# Tuning a helical minibinder against a Nocardiaceae ester cyclase

The starting design is a 64-residue, three-helix minibinder that rests mainly its first and third helices against an ester cyclase from Nocardiaceae. All structures and binding effects here are computer predictions, not measurements.

Target sequence: MLSQSLWPIESCGSTGGCGNRIADHDRCCGSRVGNLETPPPEGDSALDLFRSAYADPVIINDTPFTCAQLVDRARATHKAFADLEMEVVDRIDAGDKAAVAFRQSGKHVAALPMPGAVEPSGHVVSGIGMDIFTIVDDRIARIWVVSELLSQLVRG

Starting binder: QPLTEKEEPKLMLKEAIRLFNEGMRSGKFSVEKLFDQLVEKFGSSPEKRALIKETIRGIILFMQ

A model of the two together, with the target as the first chain:
Amino acid sequence: MLSQSLWPIESCGSTGGCGNRIADHDRCCGSRVGNLETPPPEGDSALDLFRSAYADPVIINDTPFTCAQLVDRARATHKAFADLEMEVVDRIDAGDKAAVAFRQSGKHVAALPMPGAVEPSGHVVSGIGMDIFTIVDDRIARIWVVSELLSQLVRG
Amino acid sequence: QPLTEKEEPKLMLKEAIRLFNEGMRSGKFSVEKLFDQLVEKFGSSPEKRALIKETIRGIILFMQ
């Protein structure tokens, strides 16, 4: 869920959450999906937080993921990357669609929990990504995403 | 030649990323097409299909 406000957008990830801002402005969805600057809270409250922003399941690049899987992804991302940062650099809202351009970076310090994952390089990876969101009932129901991170993580 | 158990997932991930990027650049990406392409290259046994599925899901979930 993305929104325009009179305030800088970049603070969503750095403040650890997007509660009230999500309710009124549809923002912070990239930060919540990636949880690039703040790990999800421990325990069951993380699932409720994700369900407040996403449909359960959400369709990402044509593939369904439950909110529980997104919580697990966020926790794994914070273990694999140190010094995570994210910045929304541009945004367009068009009815039930929103598009976001973002920068993200982190130091690759552990393998991601997926088949074939390579050993961490210890290098900072960074890049620009783009999301297109579809919003249903004030929740993100679909994401199309492309980012430069994919190419940087498989360098041998 | 057959791939070792630890070599095959790494090669599959590398190929899956290449095909994923090709589909995105061409504007003709779909998960079904990517899955079918990987089945054609790596095999169609239940074990291979499960590995392919988890590889694609990992790319989407962690590497975007």
């Amino acid at each position: 869920m993305l929104s325009q406000s009179l305030w800088p957008i970049e603070s969503c990830g750095s403040t650890g959450g997007c509660g009230n801002r999500i309710a009124d402005h549809d923002r912070c969805c990239g930060s919540r999906v990636g949880n690039l600057e703040t790990p999800p809270p421990e325990g069951d409250s993380a699932l409720d937080l994700f369900r407040s922003a996403y449909a359960d399941p959400v369709i990402i690049n044509d593939t369904p993921f439950t909110c529980a899987q997104l919580v697990d992804r966020a926790r794994a991302t914070h273990k694999a990357f140190a010094d995570l940062e994210m910045e929304v650099v541009d945004r367009i809202d068009a009815g039930d669609k929103a598009a976001v351009a973002f920068r993200q970076s982190g130091k690759h310090v552990a393998a991601l929990p997926m088949p074939g994952a390579v050993e961490p390089s210890g290098h900072v990876v960074s890049g620009i990504g783009m999301d297109i969101f579809t919003i249903v009932d004030d929740r993100i129901a679909r994401i199309w995403v492309v980012s430069e991170l994919l190419s940087q993580l498989v360098r041998g | 030649q057959p791939l070792t158990e630890k070599e095959e997932p790494k090669l599959m991930l590398k190929e899956a990323i290449r095909l994923f990027n090709e589909g995105m650049r061409s504007g003709k990406f779909s998960v079904e097409k990517l899955f079918d392409q990987l089945v054609e290259k790596f095999g169609s046994s239940p074990e291979k299909r499960a590995l392919i599925k988890e590889t694609i899901r990992g790319i989407i979930l962690f590497m975007q």

Helix 1 lays L13, I17 and F20 across a hydrophobic patch formed by target M114, L150 and V154. On helix 3, binder I60 and L61 meet target F65, while F62 sits between target R73 and the target's L112 to M114 loop. Below, residues belong to the binder unless marked as the target's, and the parent is the best design so far.

## Mutant 1: M24->L/E54->L/L61->D

M24 grazes the target, E54 rests on target P115, and L61 lies against target F65 and R73. Predicted binding is essentially unchanged, so the parent stays. L54 keeps its proline contact, but L24 disengages and D61 only brushes its neighbours. New contacts, including a Q64 backbone hydrogen bond to target R73, may offset the lost packing.

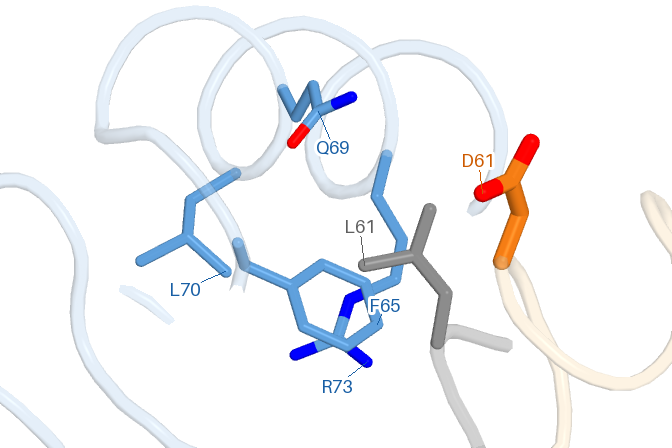
L61->D beside target F65 and R73, with the old side chain gray, the new one orange and target residues blue. Here and below, any dashes link polar atoms that lie close in one sampled model; a bond that most other predictions lack is treated as absent in the text.

## Mutant 2: K14->R/I17->V/F62->Y

K14 has no stable partner, I17 touches target L150 and V154, and F62 contacts target R73, A76 and L112 to M114. The modelled interaction gets stronger, and this becomes the parent. V17 and Y62 keep the same neighbours, while R14 just reaches target V154. Such similar contacts leave the gain unexplained.

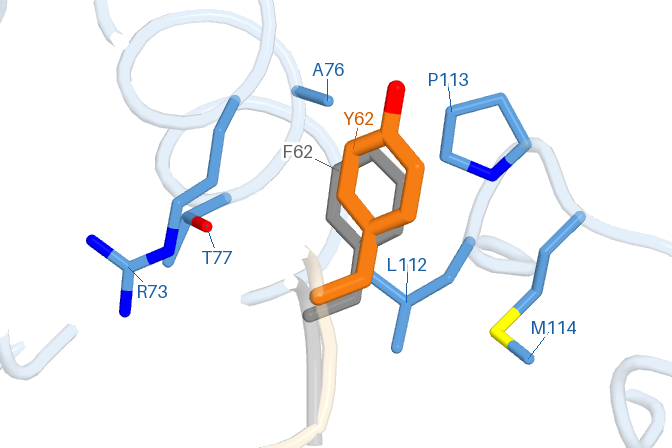
F62->Y among target R73, A76, L112 and M114.

## Mutant 3: R14->I/T55->G/L61->Y

R14 skims target V154, T55 skims target M114 and P115, and L61 leans on target F65 and R73. This mutant is expected to be a much weaker binder. It has no reliable bound arrangement to inspect, though glycine could destabilize helix 3 and tyrosine could crowd the interface.

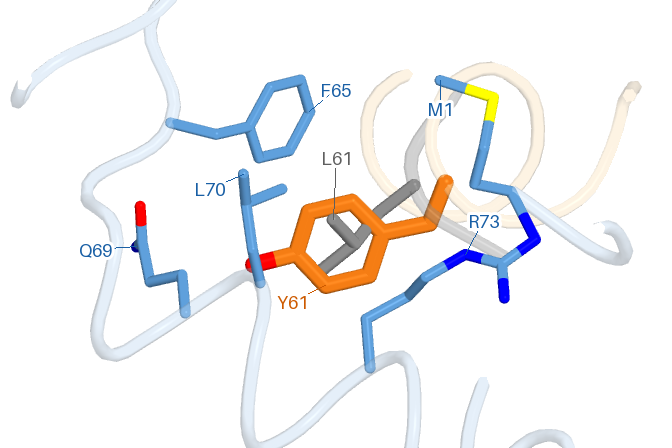
L61->Y near target F65, Q69 and R73.

## Mutant 4: L13->M/R57->A/I60->L

L13 spans target M114, G116 and V154, R57 touches target F65, and binder I60 fits against target I60, N61 and F65. The modelled interaction gets much weaker. M13 retains only target M114, L60 only target F65, and A57 nothing steady. Thinner packing on both helices is the likely cause, even though two substitutions look conservative.

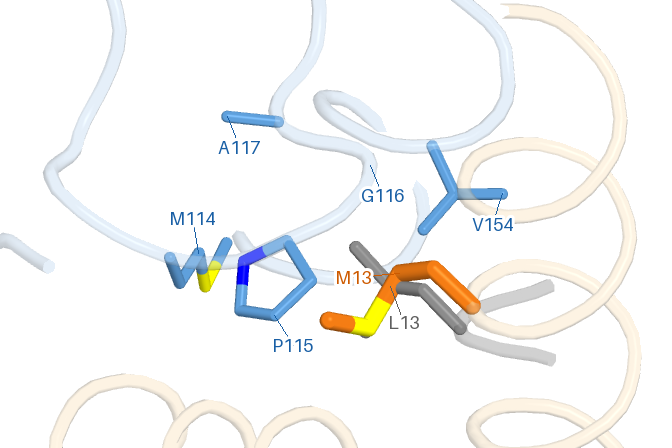
L13->M with target M114, G116 and V154.

## Mutant 5: F20->M/V31->I/L51->M/Q64->S

F20 contacts target L150, V31 is peripheral, L51 rests on target P115, and Q64 hydrogen-bonds to target N61 and S147. The prediction is a weaker binder. I31 reaches target D62 and the S64 backbone bonds to target Q104, but these gains apparently fail to repay the lost bonds and the looser contacts at M20 and M51.

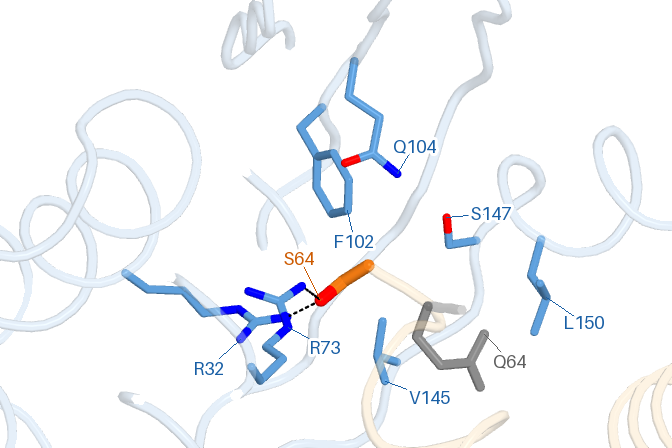
Q64->S near target Q104, V145 and S147.

## Mutant 6: L13->Q/L61->M/Q64->R

L13 covers target M114, G116 and V154, L61 meets target F65 and R73, and Q64 bonds to target N61 and S147. Modelled binding becomes far weaker. The binder shifts, with Q13 keeping only target G116, M61 leaving target F65, and R64 hardly engaging. Polar glutamine probably suits the greasy patch poorly, though its effect is not isolated.

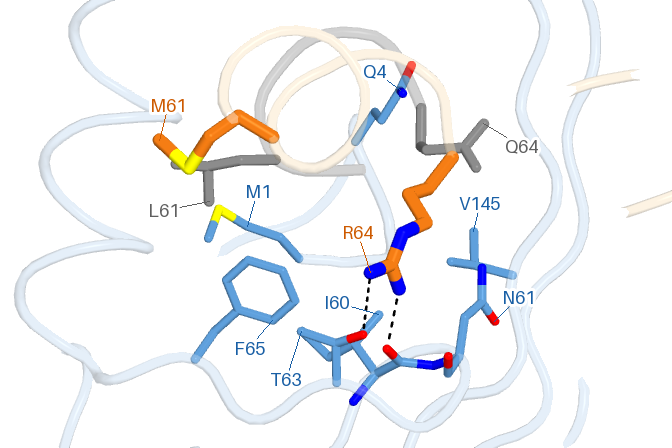
Q64->R/L61->M with target N61, F65 and V145.

## Mutant 7: F20->H/M24->I/I59->V/M63->S

F20, I59 and M63 all touch target L150, while M24 lies on target N61 and V146. The result is expected to be a stronger binder, and all four substitutions carry forward. H20 hydrogen-bonds to target N61, and I24 covers target W144 and V146. V59 and S63 make only light contact, but R14, V17 and N21 gain packing. The smaller side chains may let helix 1 settle closer.

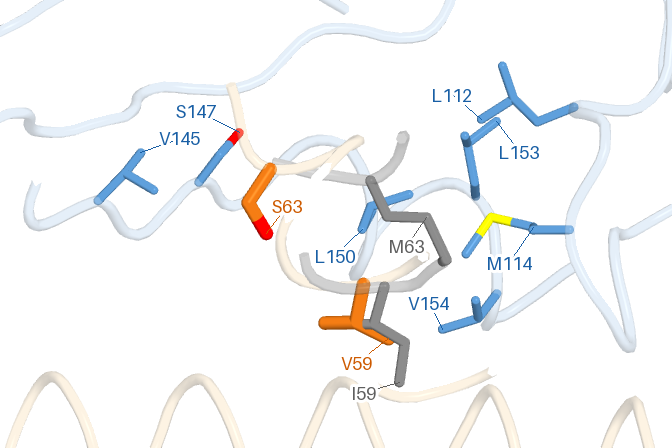
M63->S/I59->V around target M114, S147 and L150.

## Mutant 8: F29->Y/I60->T/Y62->E

F29 lies on target N61 and W144, binder I60 on target I60, N61 and F65, and Y62 in the site around target R73 and L112. The modelled interaction weakens sharply. Y29 keeps its partners, but T60 loses target N61, and E62 loses target A76 and P113 while forming a salt bridge with target R73. A charge pair seems insufficient to replace that nonpolar surface.

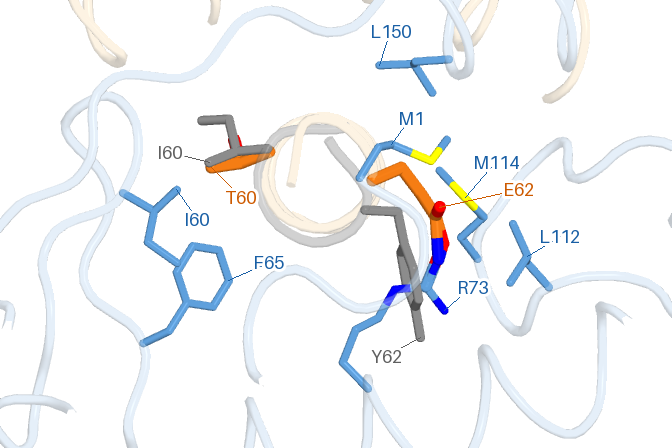
Y62->E/I60->T with target F65, R73 and L112.

## Mutant 9: K10->L/R14->L/N21->W/E54->V

K10 touches target G116 and E54 target P115. R14 hydrogen-bonds to the backbone of target V154, and N21 to target S147 and S151. Much weaker binding is predicted, with no trustworthy placement of the binder. Plausibly, the hydrophobic replacements forfeit those bonds, and tryptophan is too bulky for position 21.

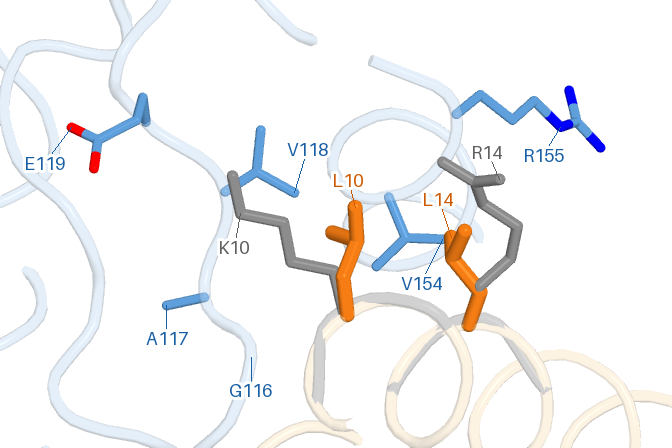
R14->L/K10->L overlaid on the parent's pose, near target G116, E119 and V154.

## Mutant 10: F29->R/L51->I/E54->D/I60->V

F29 contacts target N61 and W144, L51 and E54 share target P115, and binder I60 meets target I60, N61 and F65. This should be a far weaker binder, by prediction. R29 trades target W144 for D62, V60 keeps only target F65, and N21 and I24 lose contacts. Like leucine and threonine, valine appears to fill the site at position 60 less completely than isoleucine.

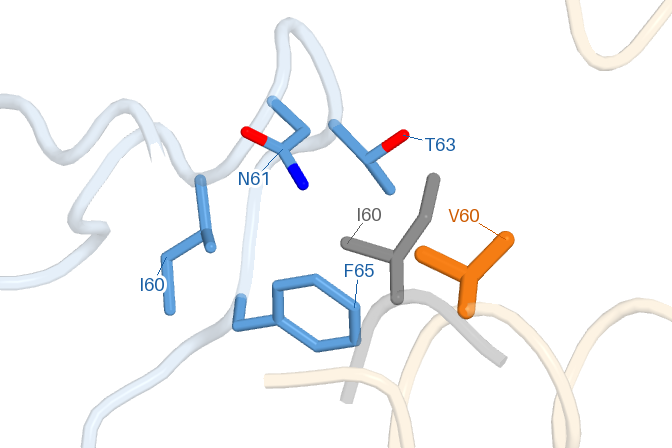
Binder I60->V against target I60, N61, T63 and F65.

## Mutant 11: F29->Q/L61->F/Q64->R

In the parent, F29 touches target N61 and W144, L61 target F65 and R73, and Q64 target I60 and R73. The computed interaction comes out much weaker. F61 adds target Q69, and R64 pairs with target D131 but sits close to the positive target R73. That repulsion, along with Q29's faint contact, may outweigh the additions.

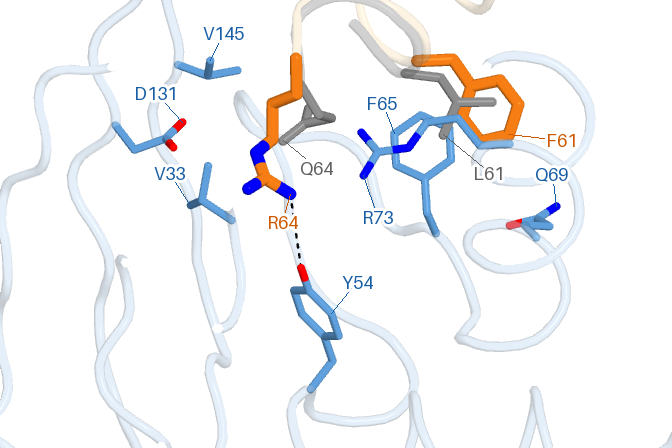
Q64->R/L61->F among target F65, R73 and D131.

## Mutant 12: L13->F/N21->T/L61->T/Q64->I

L13 sits on target M114, G116 and V154, N21 bonds to target S147 and S151, and L61 and Q64 both touch target R73. Binding is expected to weaken. F13 and I64 gain neighbours, yet the binder moves, T21 disengages, T61 leaves target F65, and H20 loses its hydrogen bond. Extra local packing apparently cannot make up for a poorer overall fit.

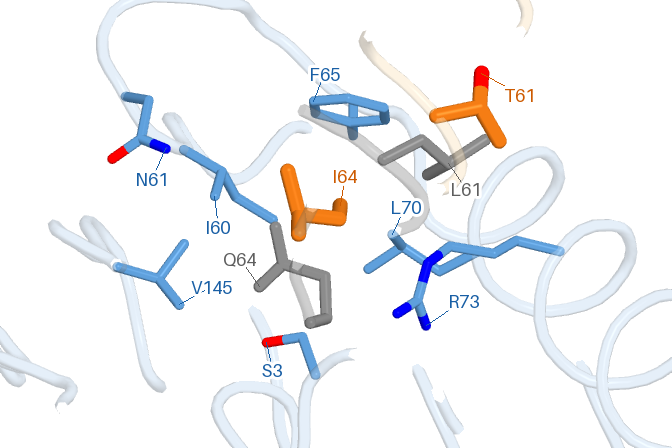
Q64->I/L61->T beside target I60, F65, R73 and V145.

## Mutant 13: L13->V/V17->I/F29->L

L13 reaches target M114, G116 and V154, V17 target L150, S151 and V154, and F29 target N61 and W144. The modelled interaction gets far weaker. V13 retains only target G116 and I17 loses target S151, while L29 keeps both partners. Valine is probably too short to span the patch at position 13, and N21's lost contacts may add to the cost.

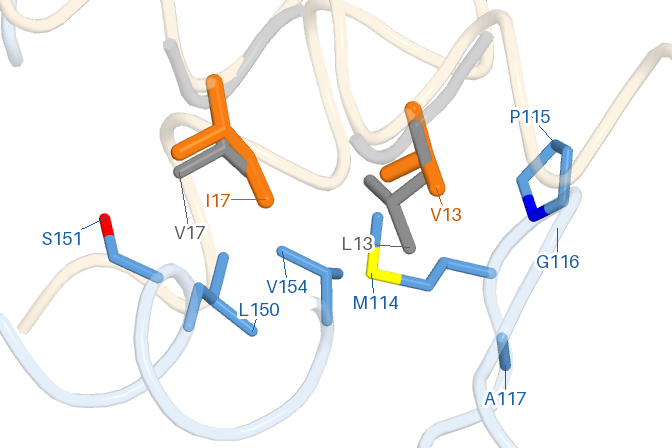
L13->V/V17->I with target M114, G116, L150 and V154.

## Mutant 14: K10->G/N21->F/Y62->F

K10 rests on target G116, N21 bonds to target S147 and S151, and Y62 nestles by target R73 and L112 to M114. A much weaker binder is expected, and its position on the target is uncertain. Since the starting design accommodates F62, suspicion falls more on the helix-loosening glycine and the loss of asparagine's hydrogen bonds.

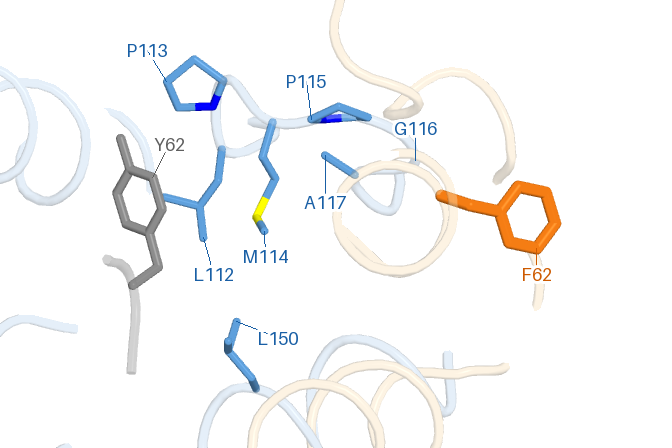
Y62->F superimposed on the parent's pose, by target L112, M114 and L150.

## Mutant 15: P9->A/R25->L/E32->P

P9 brushes target P115 and G116, R25 forms a salt bridge with target E148, and E32 has no lasting contact. The modelled interaction strengthens, making this the new parent. L25 gives up the bridge to rest on target V146, while K6 and K10 now pair with target E119. Both the nonpolar contact and alanine's preference for helices could help; P32 stays off the interface.

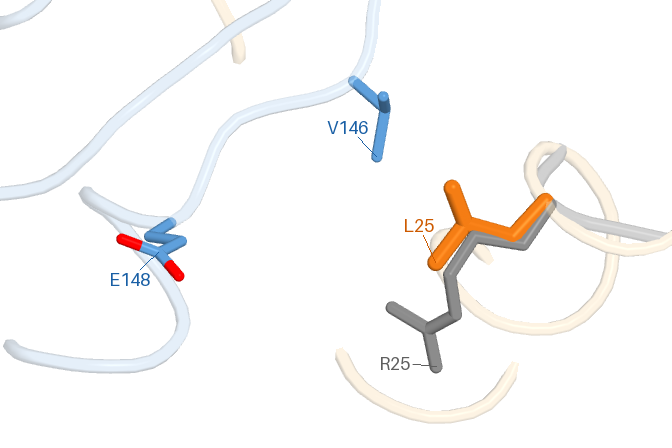
R25->L next to target V146 and E148.

## Mutant 16: K10->R/F29->L/S63->L

K10 pairs with target E119, F29 touches target N61, and the S63 backbone bonds to target S147. Predicted binding is much weaker. R10 swaps the salt bridge for contacts with target A117 and V118, and L29 scarcely engages. L63 keeps its bond and adds target V145, but N21 and L25 come off target V146, suggesting that helix 1 sits less well.

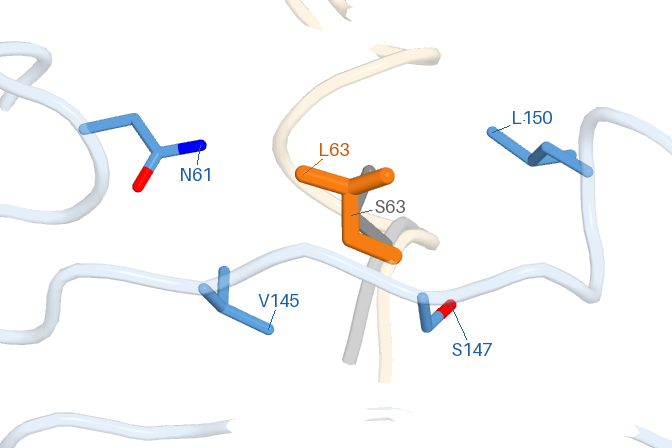
S63->L near target V145, S147 and L150.

## Mutant 17: K10->F/H20->N/E54->V

K10 contacts target G116 and E119, H20 hydrogen-bonds to target N61, and E54 lies on target P115. The mutant is expected to bind far more weakly. No dependable complex emerges, so the explanation is tentative: phenylalanine cannot pair with glutamate, and asparagine may not reach histidine's partner.

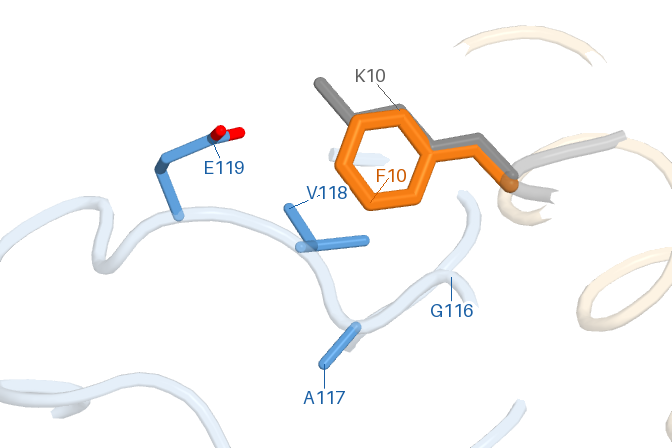
K10->F placed on the parent's pose, alongside target G116 and E119.

## Mutant 18: K10->R/H20->N/L61->M

K10 and H20 make polar links to target E119 and N61 respectively, and L61 contacts target F65 and R73. Here the modelled interaction is much weaker. M61 preserves its packing, whereas R10 moves to target V118 and N20 merely grazes target N61. Losing both polar links is the likeliest cause, and retaining a positive charge does not preserve the salt bridge.

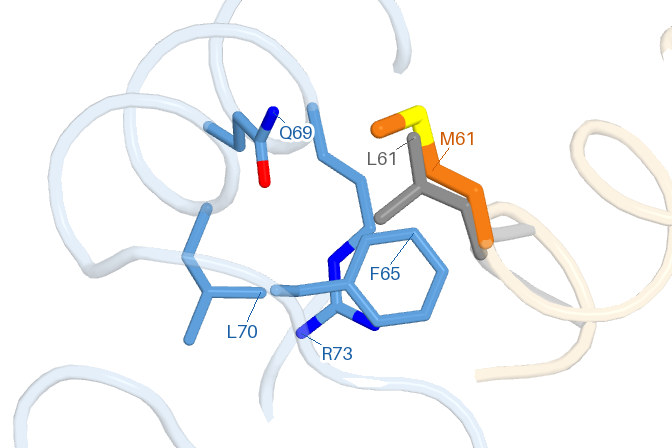
L61->M with target F65, Q69, L70 and R73.

## Mutant 19: A9->S/K10->Q/N21->Q/T55->V

A9 and T55 lightly touch target G116 and P115 respectively, K10 pairs with target E119, and N21 bonds to target S147 and S151. A weaker binder is predicted, so the parent stands. V55 sits more firmly on target P115, but Q10 lacks the salt bridge and the longer Q21 loses the hydrogen bonds, which probably matters more.

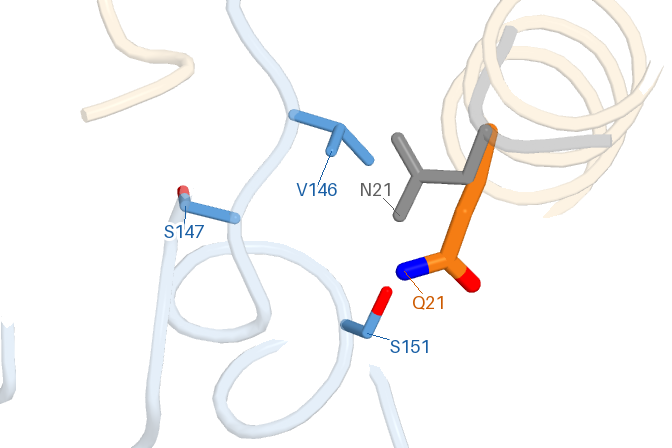
N21->Q beside target V146, S147 and S151.

## What this target wants from a binder

The best design is mutant 15, which also carries the substitutions of mutants 2 and 7. It is expected to be a much stronger binder than the start, and its interface is modelled with confidence.

Final binder: QPLTEKEEAKLMLREAVRLHNEGILSGKFSVPKLFDQLVEKFGSSPEKRALIKETIRGVILYSQ

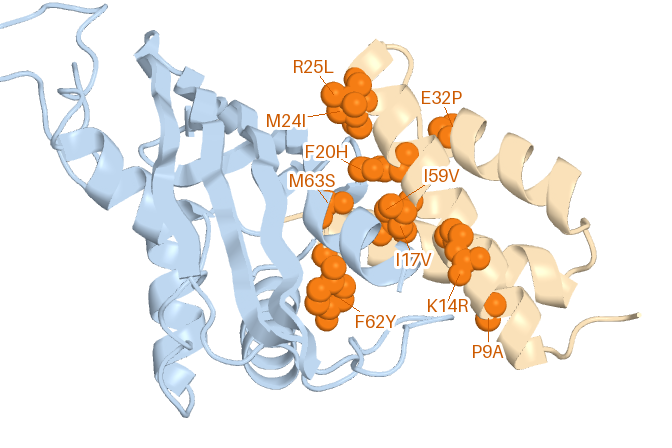
The final complex, with the target pale blue, the binder pale orange and side chains that differ from the start as orange spheres.

On helix 1, the predictions favor aliphatic packing interleaved with well-placed polar groups. L13 covers target M114 and V154, V17 meets target L150, and I24 and L25 share target V146. Around them, K6 and K10 pair with target E119, R14 bonds to the backbone of target V154, H20 to target N61, and N21 to target S147 and S151. In the following loop, phenylalanine remains the preferred residue at 29.

On helix 3 and the tail, they favor isoleucine at 60 and leucine at 61 against target F65, an aromatic ring at 62 between target R73 and L112, and a small residue at 63. Position 61 shows some tolerance, since one mutant carries aspartate there with no net predicted loss.

The predictions argue against bulky residues at 21, replacing the lysine at 10, glutamate at 62 and arginine at 64. Even conservative changes at 13 and 60 accompany weaker modelled binding, and a new salt bridge does not guarantee a gain. Because every mutant combines several substitutions, these preferences are inferred from patterns and are not established for any single residue.